User: The target is a DUF1653 domain-containing protein from Faecalibaculum rodentium, possibly a single domain of it, and the binder is a nanobody.

Target sequence: MKRELHVGRGYKHFCGKTYIPQKVVRNADNPEQLMVVYCYPNAGEWWVRSLDEFMSEVDHDKYPYVKQKYRFECAEDEEQE

Starting nanobody: QVQLVESGGGSVQPGGSLRLSCVVSGYTSSVAVMGWFRQVPGKGLEWVSGIYISSGDTYYADSVKGRFTISQDNAKNTVYLQMNSLKPEDTAMYYCAADAILPHRPEPVRYWGKGTQVTVSS

What is the site like?

Reply: It includes target strands bearing H13, K17, Y19, Y38, E45, W47 and R49, helical E53, and loops bearing F14, C15, K62 through K67, R71 and F72. Numbering is sequential along each chain, without an antibody scheme. Every structure and binding outcome here is computed, not measured.

Each round is compared with the reference, the best design so far. Initially that is the starting nanobody, which has no reliable pose.

User: Round 1 mutates the binder with Y52R in CDR2, plus R105E and E107Y in CDR3. What happens?

Reply: The old residues have no assignable contacts. The set is predicted to weaken binding and is dropped. The pose stays uncertain, so contacts offer no explanation.

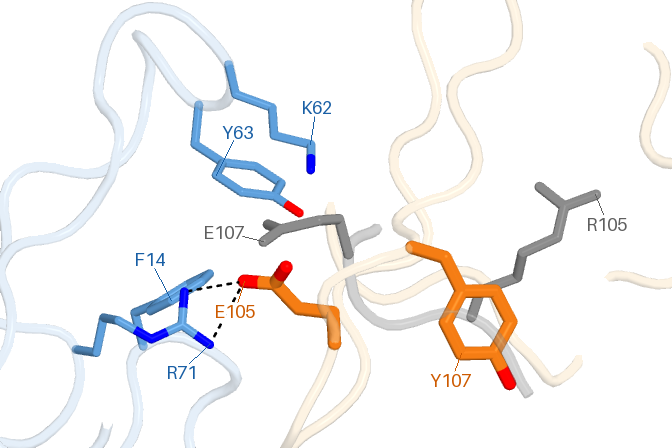
E107Y and R105E near target F14, K62, Y63 and R71, with the old binder overlaid on the new pose; old side chains are gray, new ones orange and target residues blue. In every panel, a dashed line is a polar contact in that particular model; a bond that most other predictions lack is treated as absent in the text.

User: Round 2 pairs Y59H in CDR2 with P108K in CDR3. How does that fare?

Reply: Again there are no known contacts to start from. The predicted effect is negative, and no dependable pose emerges to show why. The reference stays.

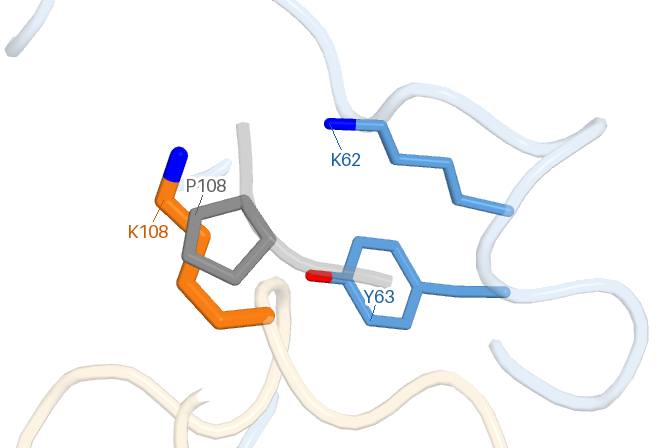
P108K near target K62 and Y63, with the old binder overlaid on the new pose.

User: What about I101Y and P103S, both in CDR3, in round 3?

Reply: Neither old residue has a defined partner. Together the mutations are predicted to strengthen binding and are carried forward. A pose now appears: Y101 lies against target H13, C15 and K17, hydrogen bonding to H13 and the backbone of G16 and K17. S103 just grazes target W47. Tyrosine's ring and hydroxyl may anchor the loop while removing proline frees its backbone, but their shares are unclear.

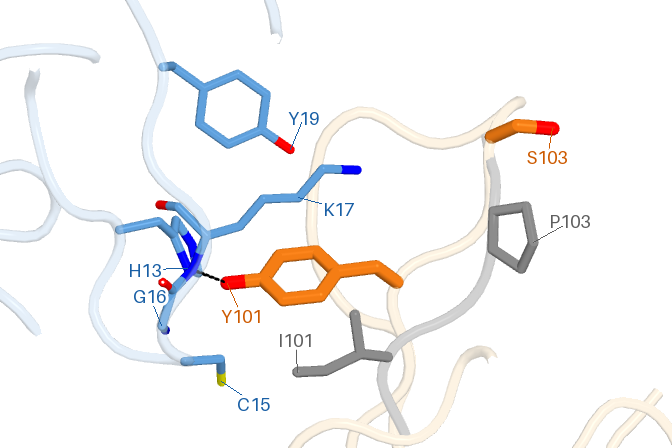
I101Y and P103S with target H13, C15, G16, K17 and Y19.

User: Round 4 tries D99V in CDR3. What does the aspartate do?

Reply: It hydrogen bonds to target Y65. Valine is predicted to weaken binding and is not kept. The pose becomes unreliable, perhaps because a nonpolar side chain cannot make that bond.

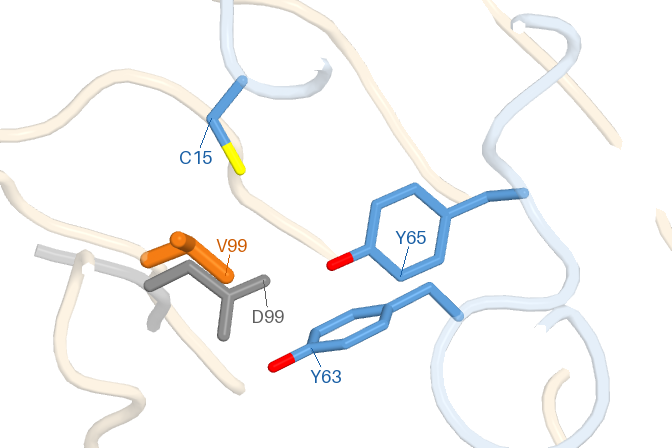
D99V with target C15, Y63 and Y65.

User: And Y52V in round 5?

Reply: Binder Y52 hydrogen bonds to the target's F14 backbone and rests against C15 and Y65. The predicted effect is negative, so tyrosine stays. No clear pose survives; valine presumably lacks both the reach and the hydroxyl for this spot.

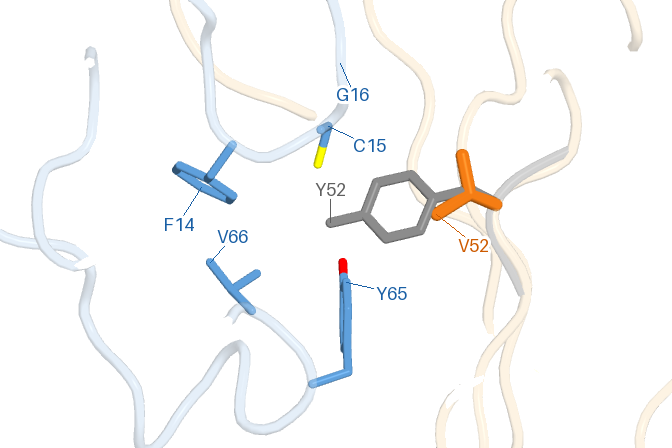
Y52V near target F14, C15, G16, Y65 and V66, with the variant overlaid on the earlier pose.

User: Round 6 combines V33L in CDR1 with Y59W and D99M. What follows?

Reply: V33 touches target C15 and Y65, Y59 touches K67, and D99 bonds to Y65. The combination is predicted to weaken binding greatly and is discarded. The nanobody has no settled position. Crowding and the lost hydrogen bond are both plausible causes.

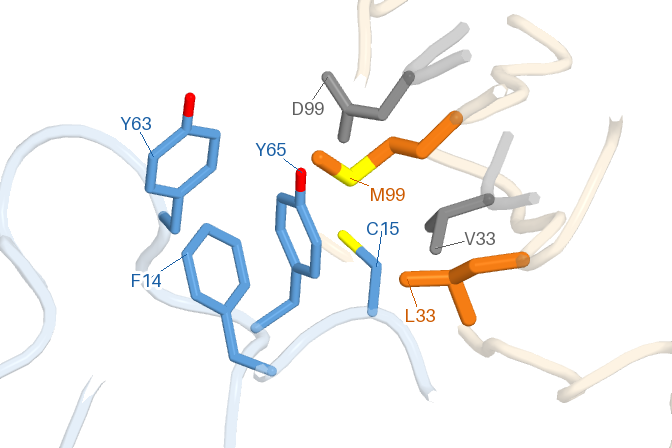
D99M and V33L with target F14, C15, Y63 and Y65.

User: Round 7 shortens an acid with E107D. Does that matter?

Reply: E107 forms salt bridges with target R49 and R71, leans on R49 and hydrogen bonds to H13. The predicted effect is positive, and D107 joins the reference. It keeps the salt bridges while giving up the other contacts. A shorter side chain may hold the charge with less flexibility, though the contacts alone do not explain the gain.

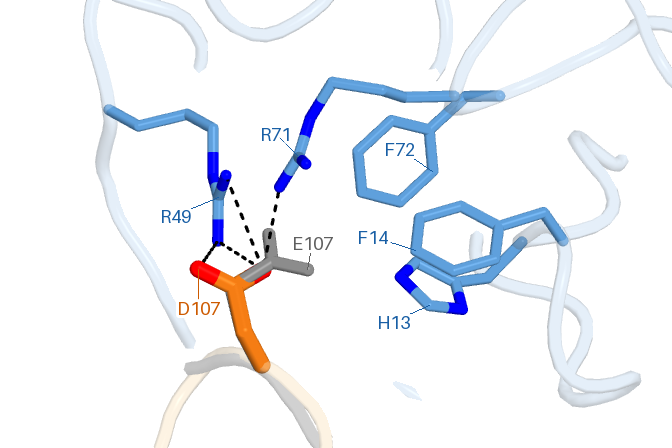
E107D with target H13, F14, R49, R71 and F72.

User: Round 8 is H104G, in CDR3. What is the histidine touching?

Reply: It only brushes target W47. The mutation is predicted to weaken binding sharply, so H104 stays. The pose is no longer dependable, which so faint a contact hardly explains. Glycine may leave this version of the loop too loose.

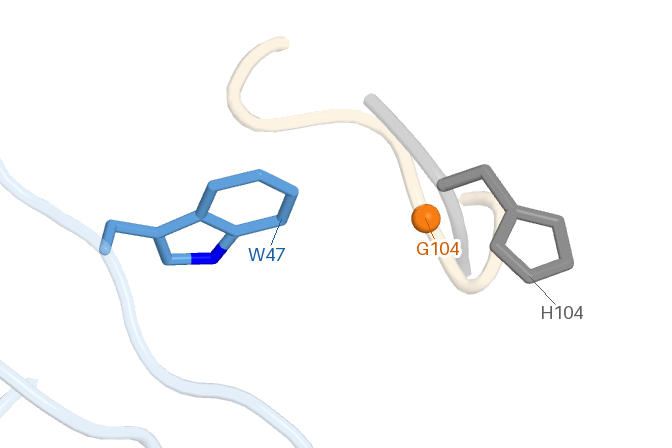
H104G with target W47.

User: How does D99T do in round 9?

Reply: D99 still bonds to target Y65. Threonine has a negative predicted effect and is set aside. It makes that hydrogen bond too, so the bond alone seems insufficient. Aspartate's charge or unbranched beta carbon may matter, which would also fit the valine result.

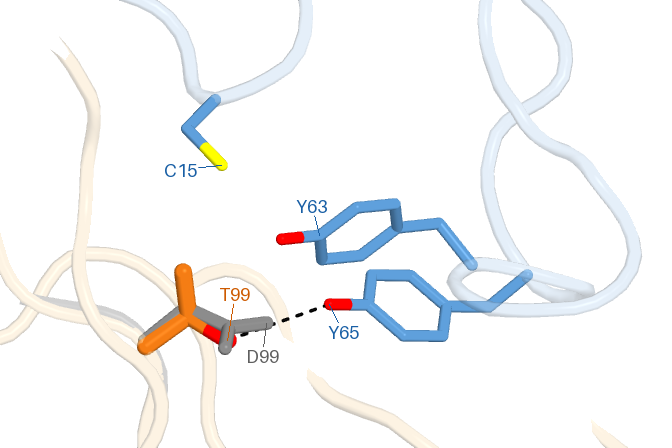
D99T with target C15, Y63 and Y65.

User: Round 10 applies Y101I and D107E. What comes of that?

Reply: Y101 sits against target H13, C15 and K17, bonding to H13 and the backbone from C15 to K17. D107 pairs with R49 and R71. These reversions are predicted to weaken binding substantially and are not adopted.

I101 touches C15 and K17 without hydrogen bonds, while E107 keeps the salt bridges and regains H13. Binder P108 gains target F14, but binder V33 and Y52 lose C15, and Y52 loses its F14 bond. Round 7 suggests glutamate costs something, and losing tyrosine's bonds probably adds to it.

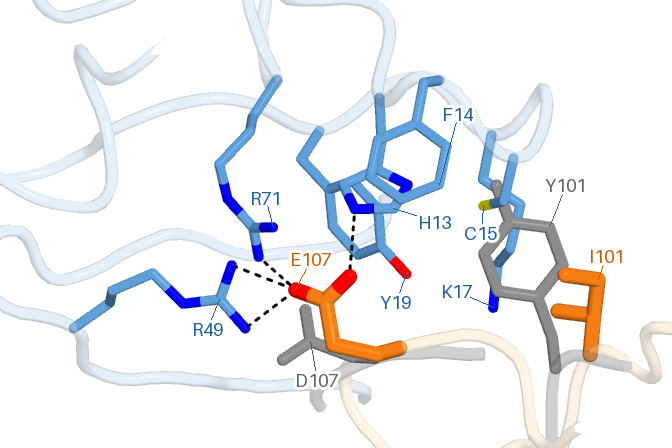
Y101I and D107E with target H13, F14, C15, K17, Y19, R49 and R71.

User: Round 11 brings Y101P, S103N and D107N. What is the result?

Reply: Y101 holds the target's H13 to K17 stretch, S103 skims target W47, and D107 pairs with the arginines. The predicted effect is strongly negative, leaving the reference unchanged. No reliable pose remains. Ring and charge vanish together, so either loss could be responsible, as could the change at 103.

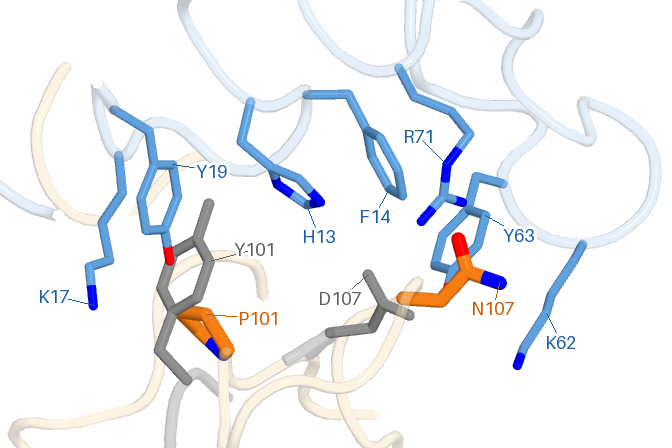
Y101P and D107N near target H13, F14, K17, Y19, K62, Y63 and R71, with the variant overlaid on the earlier pose.

User: What does R110E, in CDR3, do in round 12?

Reply: R110 hydrogen bonds to the target's K62 backbone and lies along Y63. The charge reversal is predicted to weaken binding severely, so arginine remains. The pose turns uncertain, probably because glutamate cannot donate a hydrogen bond to a backbone carbonyl.

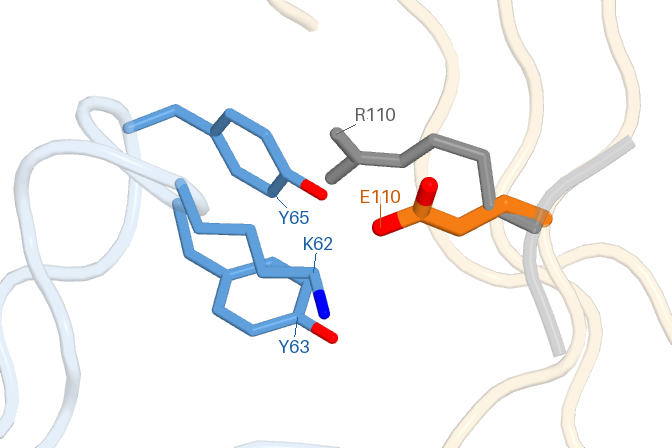
R110E with target K62, Y63 and Y65.

User: Round 13 replaces CDR3 prolines with P106I and P108K. How does it go?

Reply: P106 rests on target W47, and P108 on H13 and C15. A large negative effect is predicted, and both prolines stay. The variant cannot be placed reliably. The loop may lose its shape, or lysine may be unwelcome near the target's basic residues.

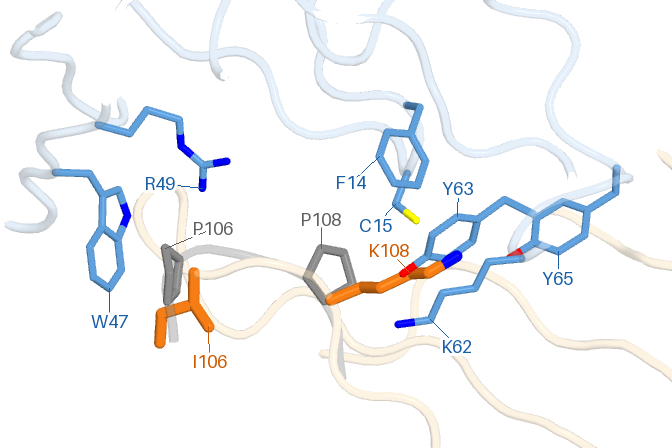
P108K and P106I near target F14, C15, W47, R49, K62, Y63 and Y65, with the variant overlaid on the earlier pose.

User: And Y52K, D99Q and Y101D in round 14?

Reply: Y52 contacts target F14, C15 and Y65, D99 bonds to Y65, and Y101 covers H13, C15 and K17. The trio is predicted to weaken binding greatly and is dropped. No clear pose forms, possibly because charged side chains replace the rings flanking target C15, though no mutation is isolated.

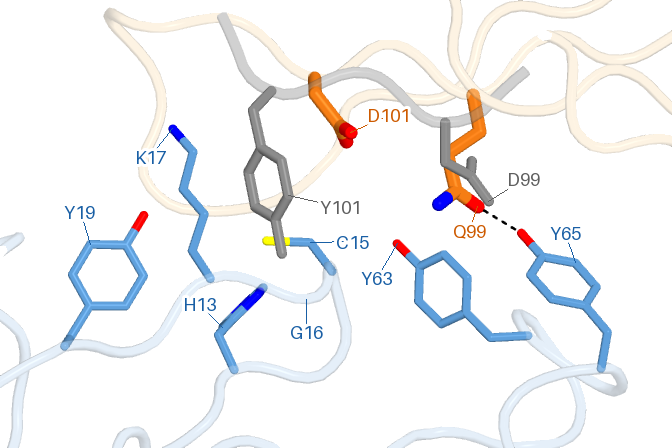
Y101D and D99Q with target H13, C15, G16, K17, Y19, Y63 and Y65.

User: Round 15 groups A32V in CDR1 with Y59K and P106I. What happens?

Reply: A32 touches target C15, Y59 touches Y65 and K67, and P106 touches W47. The predicted effect is heavily negative, so nothing carries forward. Without a trustworthy pose the cause is unclear. P106I also appears in round 13, but never alone.

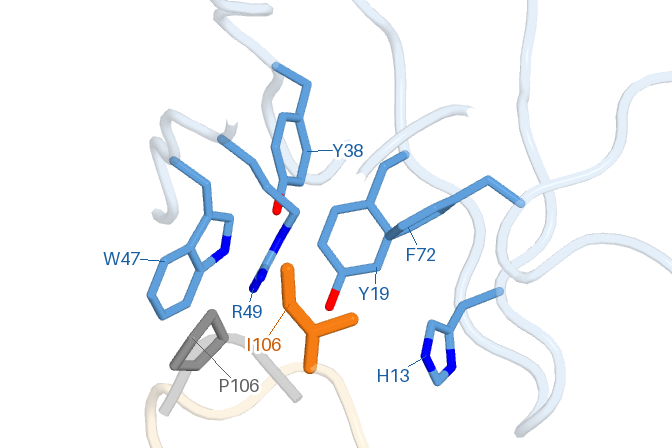
P106I with target H13, Y19, Y38, W47, R49 and F72.

User: What about Y59R in round 16?

Reply: Y59 lies against target Y65 and K67. Arginine is predicted to strengthen binding and enters the reference. It keeps those contacts and adds a hydrogen bond to the Y65 backbone, while binder D99 gains target Y63. The new bond apparently outweighs having a positive charge close to K67.

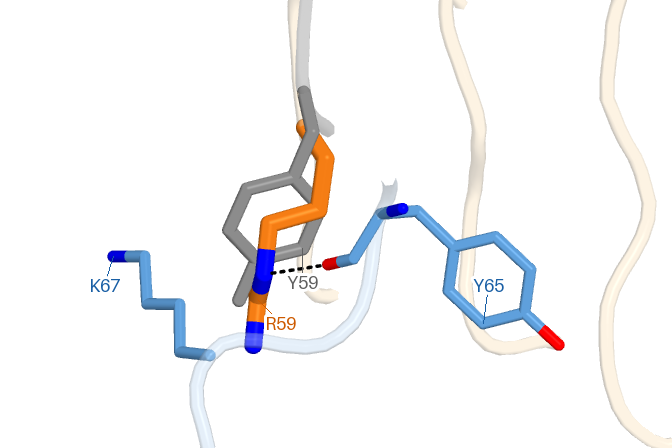
Y59R with target Y65 and K67.

User: Round 17 changes CDR3 with A100V, H104G and P106L. How does that fare?

Reply: A100 has no consistent target contact and H104 grazes target W47. P106 rests on that tryptophan and bonds through its backbone to R49. The predicted effect is positive, and all three are kept.

V100 still has no steady partner. The G104 backbone now hydrogen bonds to target Y19, Y38 and R49. L106 nestles against R49, E53 and R71, its backbone bonding to H13. Binder Y101 trades its H13 bond for bonding and packing with target Y19. Binder D99 shifts its packing from target Y63 to Y65, and binder V33 leaves target C15.

The loop seems to reseat itself. Since H104G alone is unfavorable in round 8, glycine's value probably depends on the surrounding changes.

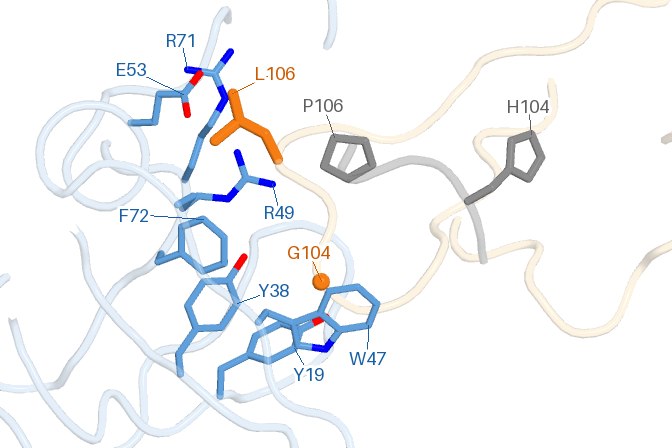
P106L and H104G with target Y19, Y38, W47, R49, E53, R71 and F72, with the old binder overlaid on the new pose.

User: Round 18 tries L106E. What does an acid do there?

Reply: L106 sits against target R49, E53 and R71, with a backbone bond to H13. Glutamate is predicted to weaken binding sharply, so leucine stays. E106 does form salt bridges with R49 and R71, bonds to Y38, and touches Y38, W47 and F72. Binder Y101 and D107 gain bonds to target H13, but Y101 loses target Y19 and binder A32 loses target C15. The new charge pairs may pull the loop from a better fit.

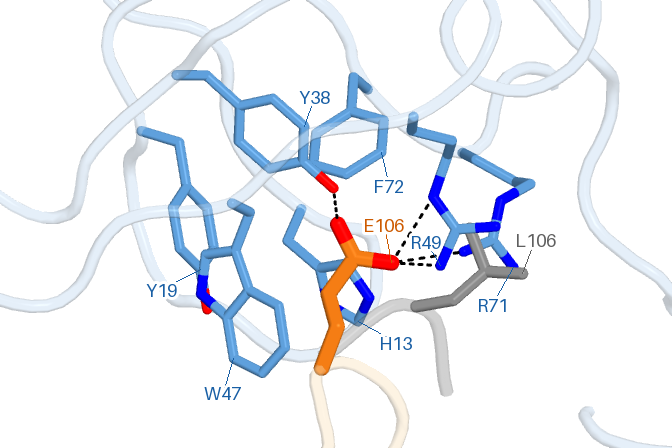
L106E with target H13, Y19, Y38, W47, R49, R71 and F72, with the old binder overlaid on the new pose.

User: And V33A in round 19?

Reply: V33 touches target Y65. The predicted effect is about neutral, and the reference stands. Alanine still reaches Y65. Binder D99 gains target Y63, while binder Y52 and Y101 lose packing on target C15 and Y19, respectively. Valine's extra bulk seems dispensable.

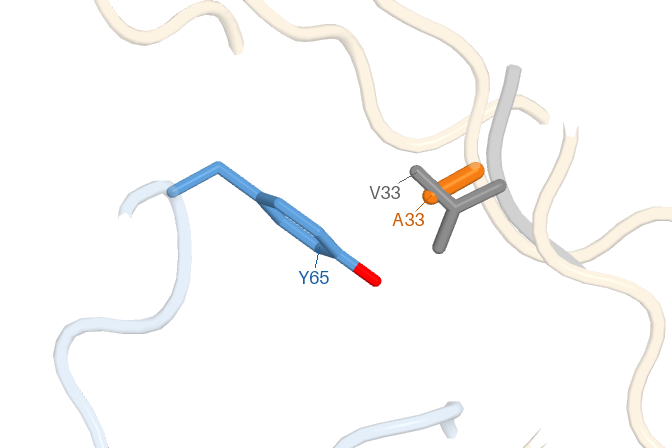
V33A with target Y65.

User: Which design is best overall?

Reply: The round 17 design, carrying Y59R, A100V, I101Y, P103S, H104G, P106L and E107D. It is predicted to bind far more strongly than the start, with a confidently modelled interface.

Final nanobody: QVQLVESGGGSVQPGGSLRLSCVVSGYTSSVAVMGWFRQVPGKGLEWVSGIYISSGDTRYADSVKGRFTISQDNAKNTVYLQMNSLKPEDTAMYYCAADVYLSGRLDPVRYWGKGTQVTVSS

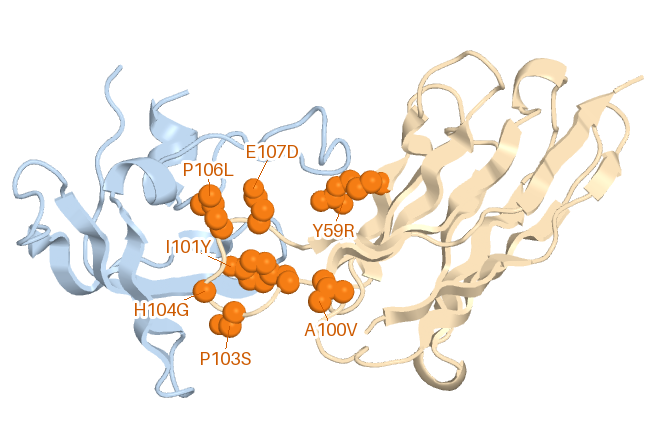
The whole final complex, with the target pale blue, the binder pale orange and side chains that differ from the start as orange spheres.

User: So what does this target want from a binder?

Reply: The predictions favor a CDR3 that spans the target's strands and loops. Binder Y101 supplies a hydrogen-bonding ring against target H13, C15, K17 and Y19. Small residues follow: S103 bonds to target K17, Y19 and E45, and G104 offers its backbone to Y19, Y38 and R49. Beside target R71, the favored pairing is nonpolar leucine at 106 and a short acid at 107. Binder P108 fits against target F14, C15 and Y63.

Along the target's K62 to K67 loop, the predictions favor backbone-bonding arginines at binder 59 and 110, with aspartate at 99 and tyrosine at 52 meeting target Y65. The binder's framework W47 touches target P64 and Y65, and either valine or alanine serves at binder 33.

They disfavor acids at binder 106 or 110, valine at 52, valine or threonine at 99, and glycine at 104 without its accompanying changes. Extra salt bridges appear to count for less than the fit of the whole loop.